Substitutions in a nanobody against bacterial inosine-5'-monophosphate dehydrogenase

The target is a bacterial inosine-5'-monophosphate dehydrogenase, an enzyme of guanine nucleotide synthesis. The sequence used here may cover only one domain, and the binder is a nanobody of 113 residues.

Target sequence: MKQRVPVSQIMSKELITLNPKQSLYEAEKLFKKNNIRHIPVVENLKLLGMLSYSDLLKISYADVDDSDEAEDTSVSTVMYDMFSIPQIMTKAPLTVNTETTIKEVVEILAQQSFHSIPVVDHDEIKGIVTTTDILNYLLEQY

Starting nanobody: DVQLQASGGGSVQAGGSLRLSCVASQNISDFFFMGWYRQVPGSQRERVALILNDAPAYAGSVEGRFTISRDNAKNSIYLQMNNLKPEDSAVYYCRAYVSGPYWGQGTQVTVSS

The predicted pose of the binder on its target:
Amino acid sequence: MKQRVPVSQIMSKELITLNPKQSLYEAEKLFKKNNIRHIPVVENLKLLGMLSYSDLLKISYADVDDSDEAEDTSVSTVMYDMFSIPQIMTKAPLTVNTETTIKEVVEILAQQSFHSIPVVDHDEIKGIVTTTDILNYLLEQY
Amino acid sequence: DVQLQASGGGSVQAGGSLRLSCVASQNISDFFFMGWYRQVPGSQRERVALILNDAPAYAGSVEGRFTISRDNAKNSIYLQMNNLKPEDSAVYYCRAYVSGPYWGQGTQVTVSS
């Protein structure tokens, strides 16, 4: 018999987040420093969106100066100066709440290509649940 | 994969206006970005304007004079070019990024002094 275990019991509560006024340079540093692929964009505990590292990488293709010479430093700097986090982030990411069960989260992840889901109540971010969190929970059951 | 058809180029006197259009072969709501680039013979292609998640961005040399817009229902982007200068003469290319970059054919813009 499966228990209705809420996602809040396994989610990551100490989040790496971005403020919408931070630069794309700061965002890239957080992605690289923490070896993560998605960061919630948060202001006053409110989830505004999700920024992905792949979105930053794709921006480099907008700069035609991606020749060998432009490969150095100028390409990323130019593009990062042209856009803000709110302009490139996903503004309506799929979320769950703190009472959503682990089973329900697994069903969402199984149907979608997602690896993490923000956990929010009343538009305030409470945590993030990842496939790693779910795998660790399953390991604890053996 | 994605085909982009640019049109609307032509000859115009300095101070005039032109509107470029780019039609994509598939639904542009799936595109990460689209934009306009230009090239003068013997020079590298340069970025003119981009639109990403409905946010426009412009090269400094065209800001305030050019406007990029998107119409998802027509699978199109546009470049409204006002107060044109001879320095704006170039072949203009439409570009899109989906899972990779795609280029349209160029359309010639010639601005006479």

Numbering is sequential along each chain and follows no antibody scheme. The target site combines helical residues (Asp55, Lys58, Ile59, Tyr61, Ala62, Val78, Met79, Met82, Gln87 and Ile88) with loop residues (Asp63, Val64, Asp65, Phe83, Met89 and Thr90), giving a largely hydrophobic surface with scattered charges. All structures and binding changes here are computed by a model that assesses predicted interfaces, and none is measured.

The starting nanobody is the first running best. Its CDR1 and CDR3 meet the target stretch from Asp55 to Ala62, its CDR2 lies around target Phe83, and its framework residues Tyr37 and Arg47 also reach the site.

Y97I is predicted to diminish binding. In the running best, Tyr97 of CDR3 lies against target Lys58 and Tyr61, where a flat ring can cover both the lysine's hydrocarbon stem and the neighbouring aromatic. Isoleucine is hydrophobic but shorter and branched, and may fail to span them. The mutant cannot be placed reliably on the target, so its own contacts are unknown. It is dropped.

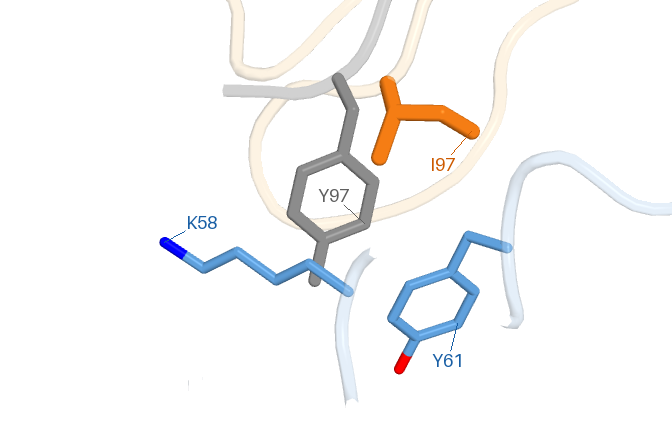
Y97I beside target Lys58 and Tyr61, with the old side chain in gray, the new one in orange and target residues in blue. Only one of the repeated predictions is pictured each time, with dashes for its possible hydrogen bonds; the discussion ignores those that don't recur across predictions.

Y58F/R95G also diminishes predicted binding and is set aside. Arg95 in CDR3 donates a hydrogen bond to the backbone of target Tyr61, while Tyr58 in CDR2 only grazes target Met82. Glycine removes the donor and may loosen the loop, which makes it the likelier cause, although the paired mutant has no dependable bound structure to confirm this.

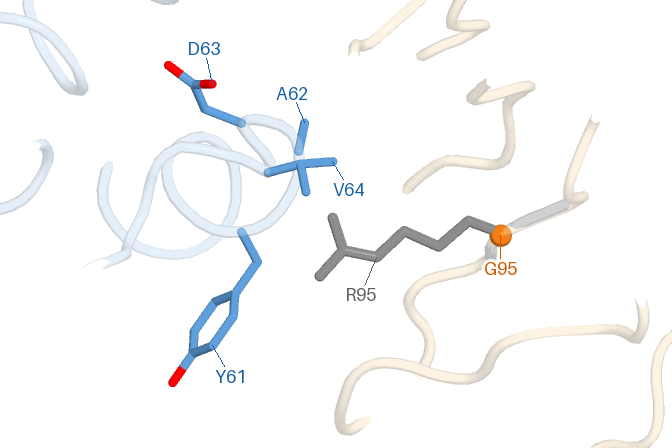
R95G laid onto the earlier design's pose, with target Tyr61, Ala62, Asp63 and Val64.

For A57M/Y97Q, the prediction is diminished binding. Ala57 in CDR2 originally touches target Met82 and Phe83, which are chemically reasonable neighbours for a methionine. Glutamine at binder position 97, however, puts a flexible amide where a ring met target Lys58 and Tyr61. The mutant's placement is uncertain, either substitution could contribute, and neither is kept.

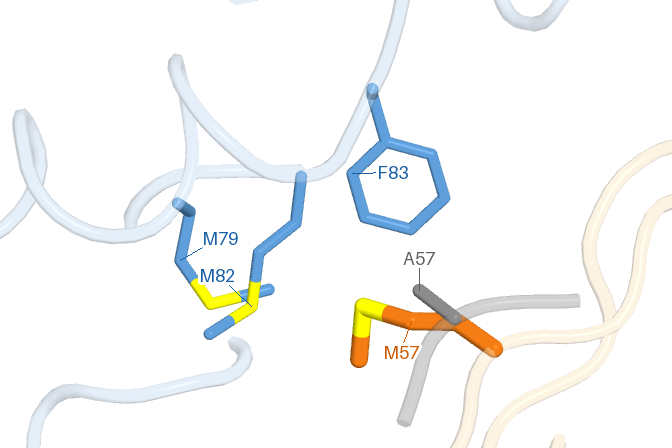
A57M near target Met79, Met82 and Phe83.

F33V/Y97M is expected to diminish binding relative to the running best. Phe33 in CDR1 rests on target Ala62, whose small side chain a valine may struggle to reach. Methionine keeps binder position 97 hydrophobic but lacks a flat face. No convincing complex emerges to separate the effects of the two lost rings, and the mutant is discarded.

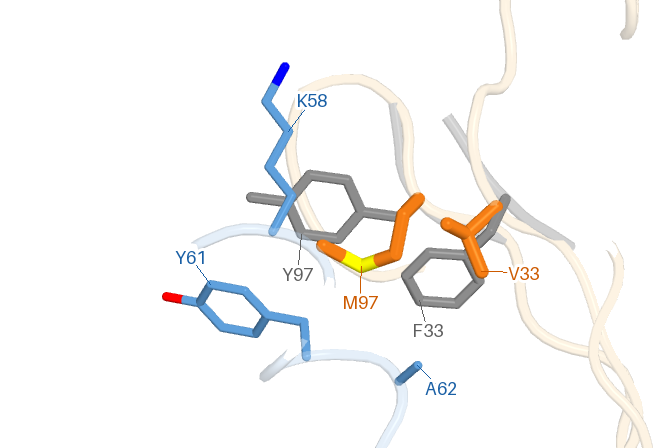
F33V/Y97M superimposed on the earlier design's pose, with target Lys58, Tyr61 and Ala62.

With F33I/Y97P, modelled binding is again diminished. The same binder rings are removed, from target Ala62 and from target Lys58 and Tyr61 respectively. Proline also restricts the backbone and has no amide hydrogen, so it could reshape CDR3. That remains an inference because the binding mode is unresolved, and the running best stands.

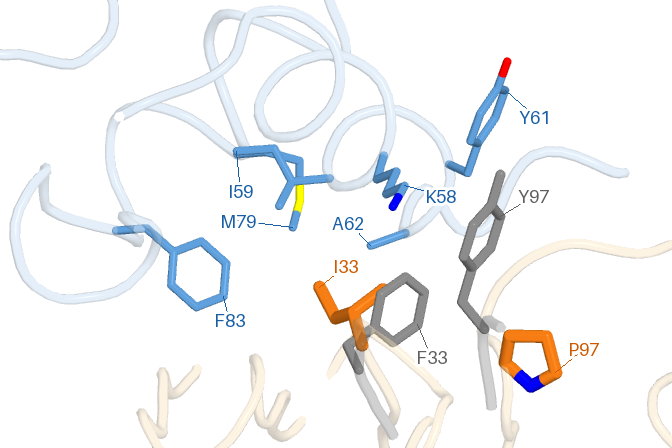
F33I/Y97P among target residues including Lys58, Tyr61 and Ala62.

L52F/R95Q is predicted to diminish binding and is not carried forward. Leu52 in CDR2 fits against target Phe83 and Ile88, where phenylalanine may be too bulky. Glutamine at binder position 95 can donate hydrogen bonds, but it is shorter than arginine and may fall short of the target Tyr61 backbone. Without a trustworthy mutant complex, both explanations stay open.

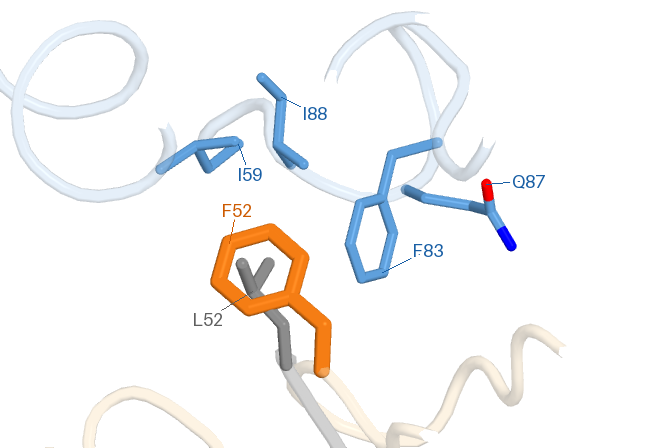
L52F with target Ile59, Phe83, Gln87 and Ile88.

R95P/Y97S diminishes computed binding as well. Both original CDR3 residues engage target Tyr61, Arg95 through its backbone hydrogen bond and Tyr97 through packing that extends to target Lys58. Proline cannot donate that bond and serine offers little surface, so the loop plausibly loses its hold. The model settles on no clear arrangement, and the pair is dropped.

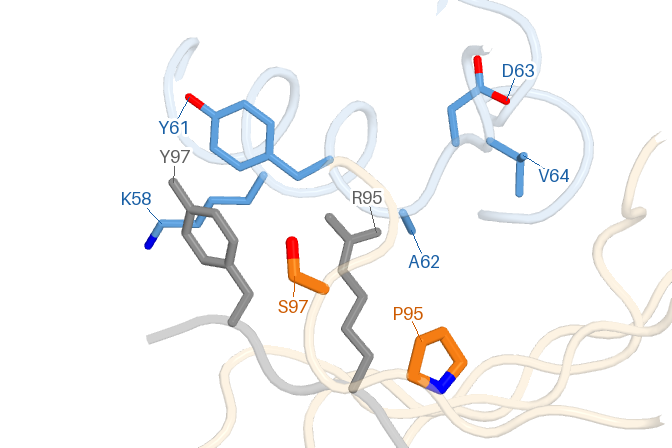
R95P/Y97S facing target Lys58 and the stretch from Tyr61 to Val64.

The prediction for F33V/P101M is diminished binding, leaving the running best unchanged. Pro101 in CDR3 has no consistent target contact at this stage, whereas binder Phe33 covers target Ala62. Losing the ring is the more direct explanation, but replacing proline could alter the loop's shape. The mutant's position is too uncertain to distinguish these.

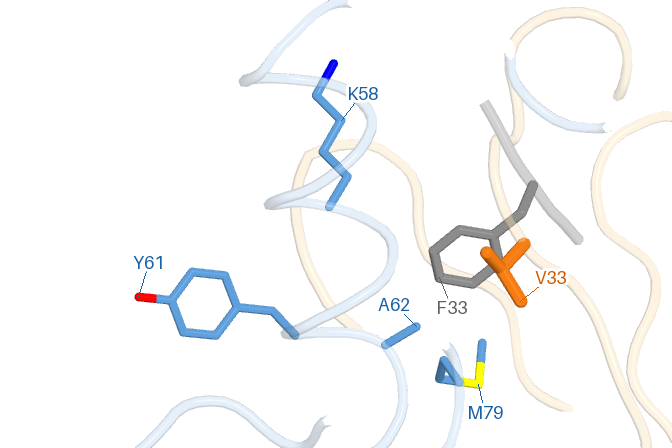
F33V near target Lys58, Tyr61, Ala62 and Met79.

F33E/Y97R is predicted to diminish binding. It replaces packing rings with charges, putting glutamate where the binder met nonpolar target Ala62 and arginine where it met positively charged target Lys58. Charge burial and repulsion are both plausible costs, though no reliable complex is available to show either. Neither substitution is retained.

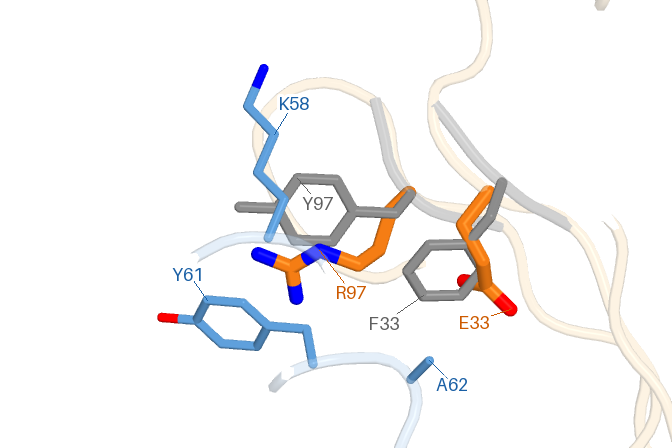
F33E/Y97R laid onto the earlier design's pose, beside target Lys58, Tyr61 and Ala62.

A57M/Y58F leaves predicted binding about the same. In CDR2, Met57 contacts target Met82 and Phe83 as alanine did, and Phe58 brushes target Met82 as lightly as tyrosine did. Position 57 thus appears to have spare room, and the hydroxyl at 58 seems dispensable. This tolerance points toward R95G and Y97Q as the costly members of the earlier pairs. With no gain, the running best stays.

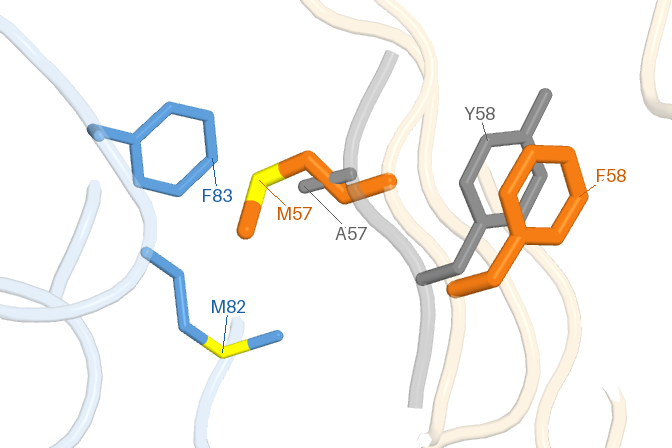
A57M/Y58F next to target Met82 and Phe83.

L52F on its own is predicted to diminish binding. Leucine's packing against target Phe83 and Ile88 gives way to a complex that cannot be modelled with confidence. Since both side chains are hydrophobic, size or shape is the probable obstacle. The substitution is dropped, and its effect means that the L52F/R95Q result says little about glutamine at binder position 95.

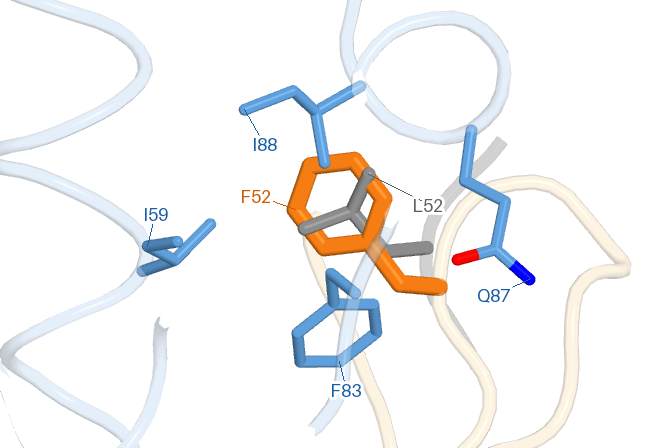
L52F amid target Ile59, Phe83, Gln87 and Ile88.

F32R diminishes modelled binding and is discarded. Phe32 in CDR1 lies across target Asp55, Lys58 and Ile59. Arginine could in principle pair with the aspartate, but it would also bring charge near the lysine and isoleucine. The mutant has no well-defined placement, and the result suggests that this helix face is better served by a nonpolar ring.

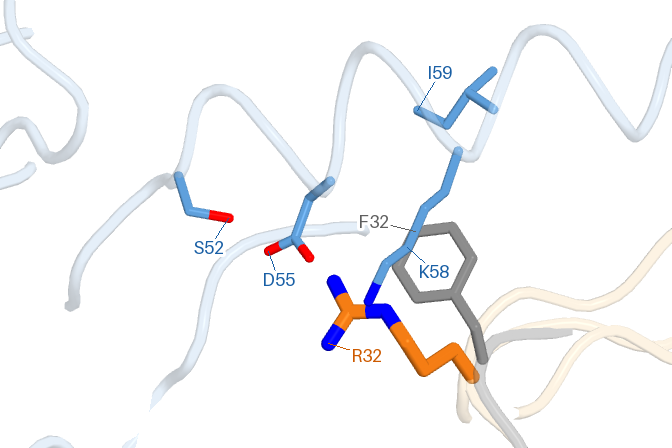
F32R superimposed on the earlier design's pose, with target Ser52, Asp55, Lys58 and Ile59.

L52V/A57Y is predicted to boost binding and becomes the running best. Binder Val52 keeps leucine's contacts with target Phe83 and Ile88 and also meets target Ile59. Binder Tyr57 has the same partners as alanine, target Met82 and Phe83, but offers them an aromatic face, which generally suits both sulfur and other rings. A smaller residue at one position and a larger one at the other may seat CDR2 more closely, though neither can be credited alone.

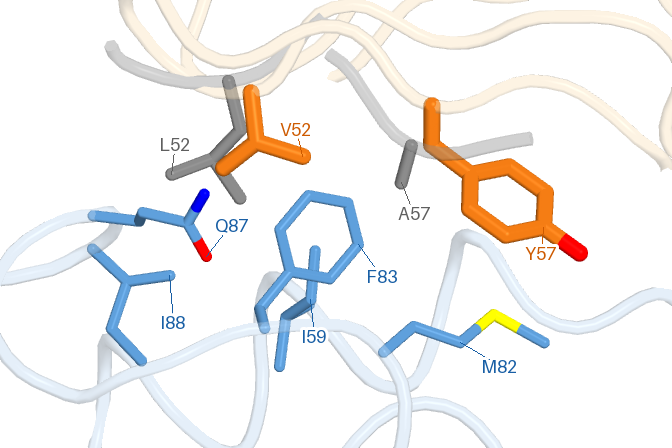
L52V/A57Y with target Ile59, Met82, Phe83, Gln87 and Ile88.

Adding N53R boosts predicted binding further. Asn53 in CDR2 makes a hydrogen bond to the backbone of target Gln87. Arginine instead forms a salt bridge with target Asp55, hydrogen bonds to the backbone of target Ile88 and Met89 while lying against those residues, and bonds to target Thr90. Its length and charged, donor-rich tip seem to engage polar groups beyond asparagine's reach. Although binder Arg47 loses its salt bridge to target Asp63, the mutant becomes the running best.

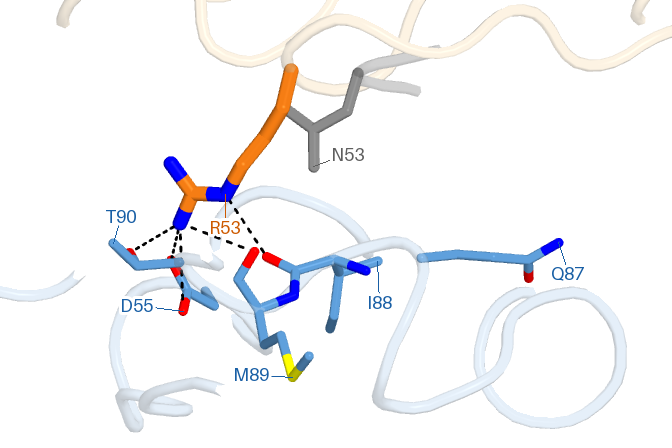
N53R beside target Asp55, Gln87, Ile88, Met89 and Thr90.

F33I/R53Q is predicted to diminish binding sharply. In the running best, Phe33 touches target Tyr61 as well as Ala62, and Arg53 ties target Asp55 to the segment from Ile88 to Thr90. Glutamine is shorter and cannot form a salt bridge, while isoleucine removes the CDR1 ring. The mutant yields no credible binding mode, perhaps because separate patches weaken together, and their shares in the loss are unknown. Phe33 and Arg53 stay.

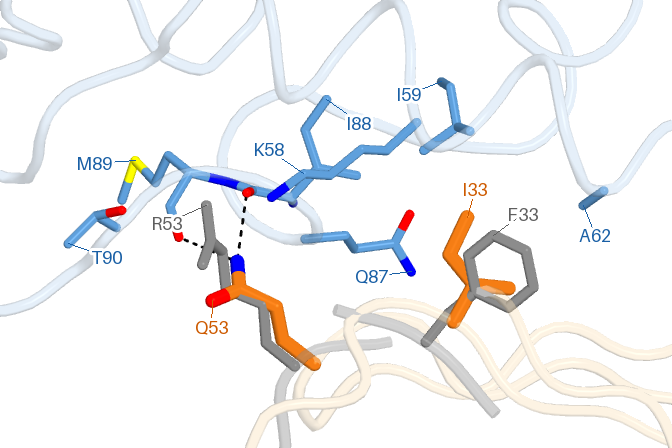
F33I/R53Q with target Lys58, Ile59, Ala62 and the segment from Gln87 to Thr90.

For P56I/V98A, the model predicts a boost in binding, and both substitutions join the running best. Neither position 56 in CDR2 nor position 98 in CDR3 holds a steady target contact before or after, so direct contacts do not explain the gain. Elsewhere, binder Arg47 regains its salt bridge with target Asp63, and binder Ala55 comes against target Phe83. An adjustment of the loops could be responsible, arising from either substitution or both.

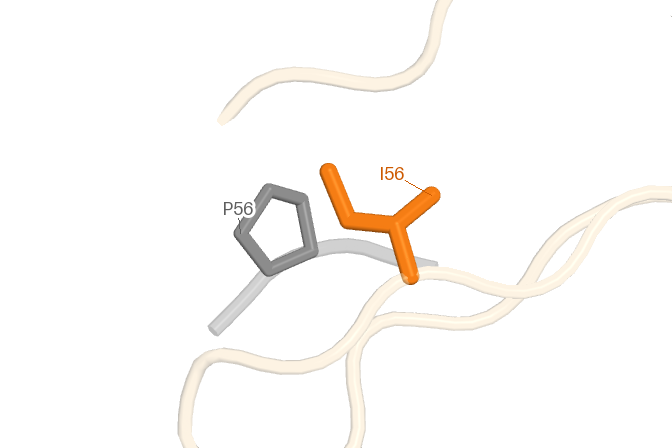
P56I, with no target residue close enough to be drawn.

Y97F leaves expected binding essentially unchanged and is not adopted. Binder Phe97 lies against target Lys58 and Tyr61 just as tyrosine does. Set beside the predicted loss with isoleucine in the starting nanobody, this suggests that the ring matters here and the hydroxyl adds little.

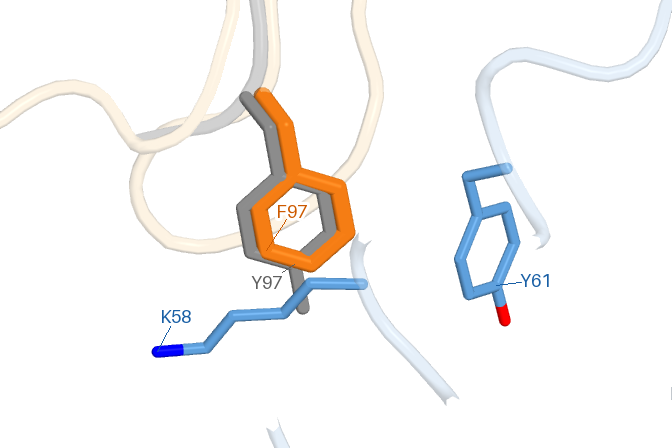
Y97F against target Lys58 and Tyr61.

The best design overall carries L52V/N53R/P56I/A57Y/V98A. Together these substitutions are predicted to boost binding greatly over the start, and the interface is modelled with confidence.

Final nanobody: DVQLQASGGGSVQAGGSLRLSCVASQNISDFFFMGWYRQVPGSQRERVALIVRDAIYYAGSVEGRFTISRDNAKNSIYLQMNNLKPEDSAVYYCRAYASGPYWGQGTQVTVSS

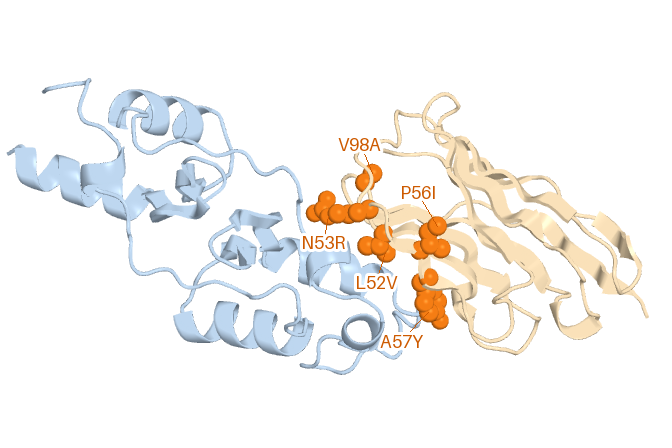
The whole final complex, with the target in pale blue, the binder in pale orange and side chains that differ from the start as orange spheres.

Against this target, the predictions favor aromatic rings along the helix from Asp55 to Ala62. Binder Phe32 covers target Asp55, Lys58 and Ile59, binder Phe33 covers target Tyr61 and Ala62, and either tyrosine or phenylalanine at binder position 97 meets target Lys58 and Tyr61, with binder Pro101 also touching the latter. Around target Phe83, they favor hydrophobic packing from binder Leu50 and Ala55, along with a compact Val52 paired with a broad Tyr57.

The favored polar contacts come from long hydrogen bond donors. The clearest is binder Arg53, which reaches target Asp55 and Ile88 through Thr90. Binder Arg95 bonds to the backbone of target Tyr61. Framework Tyr37 and Arg47, neither of which is varied, bond to the backbone of target Ala62, and Arg47 also pairs with target Asp63.

The predictions argue directly against arginine at binder position 32, phenylalanine at 52 and isoleucine at 97. On the weaker evidence of paired substitutions, they also discourage other nonaromatic residues at 97, removing the ring at 33, and replacing the arginine at 95 or exchanging the one at 53 for glutamine.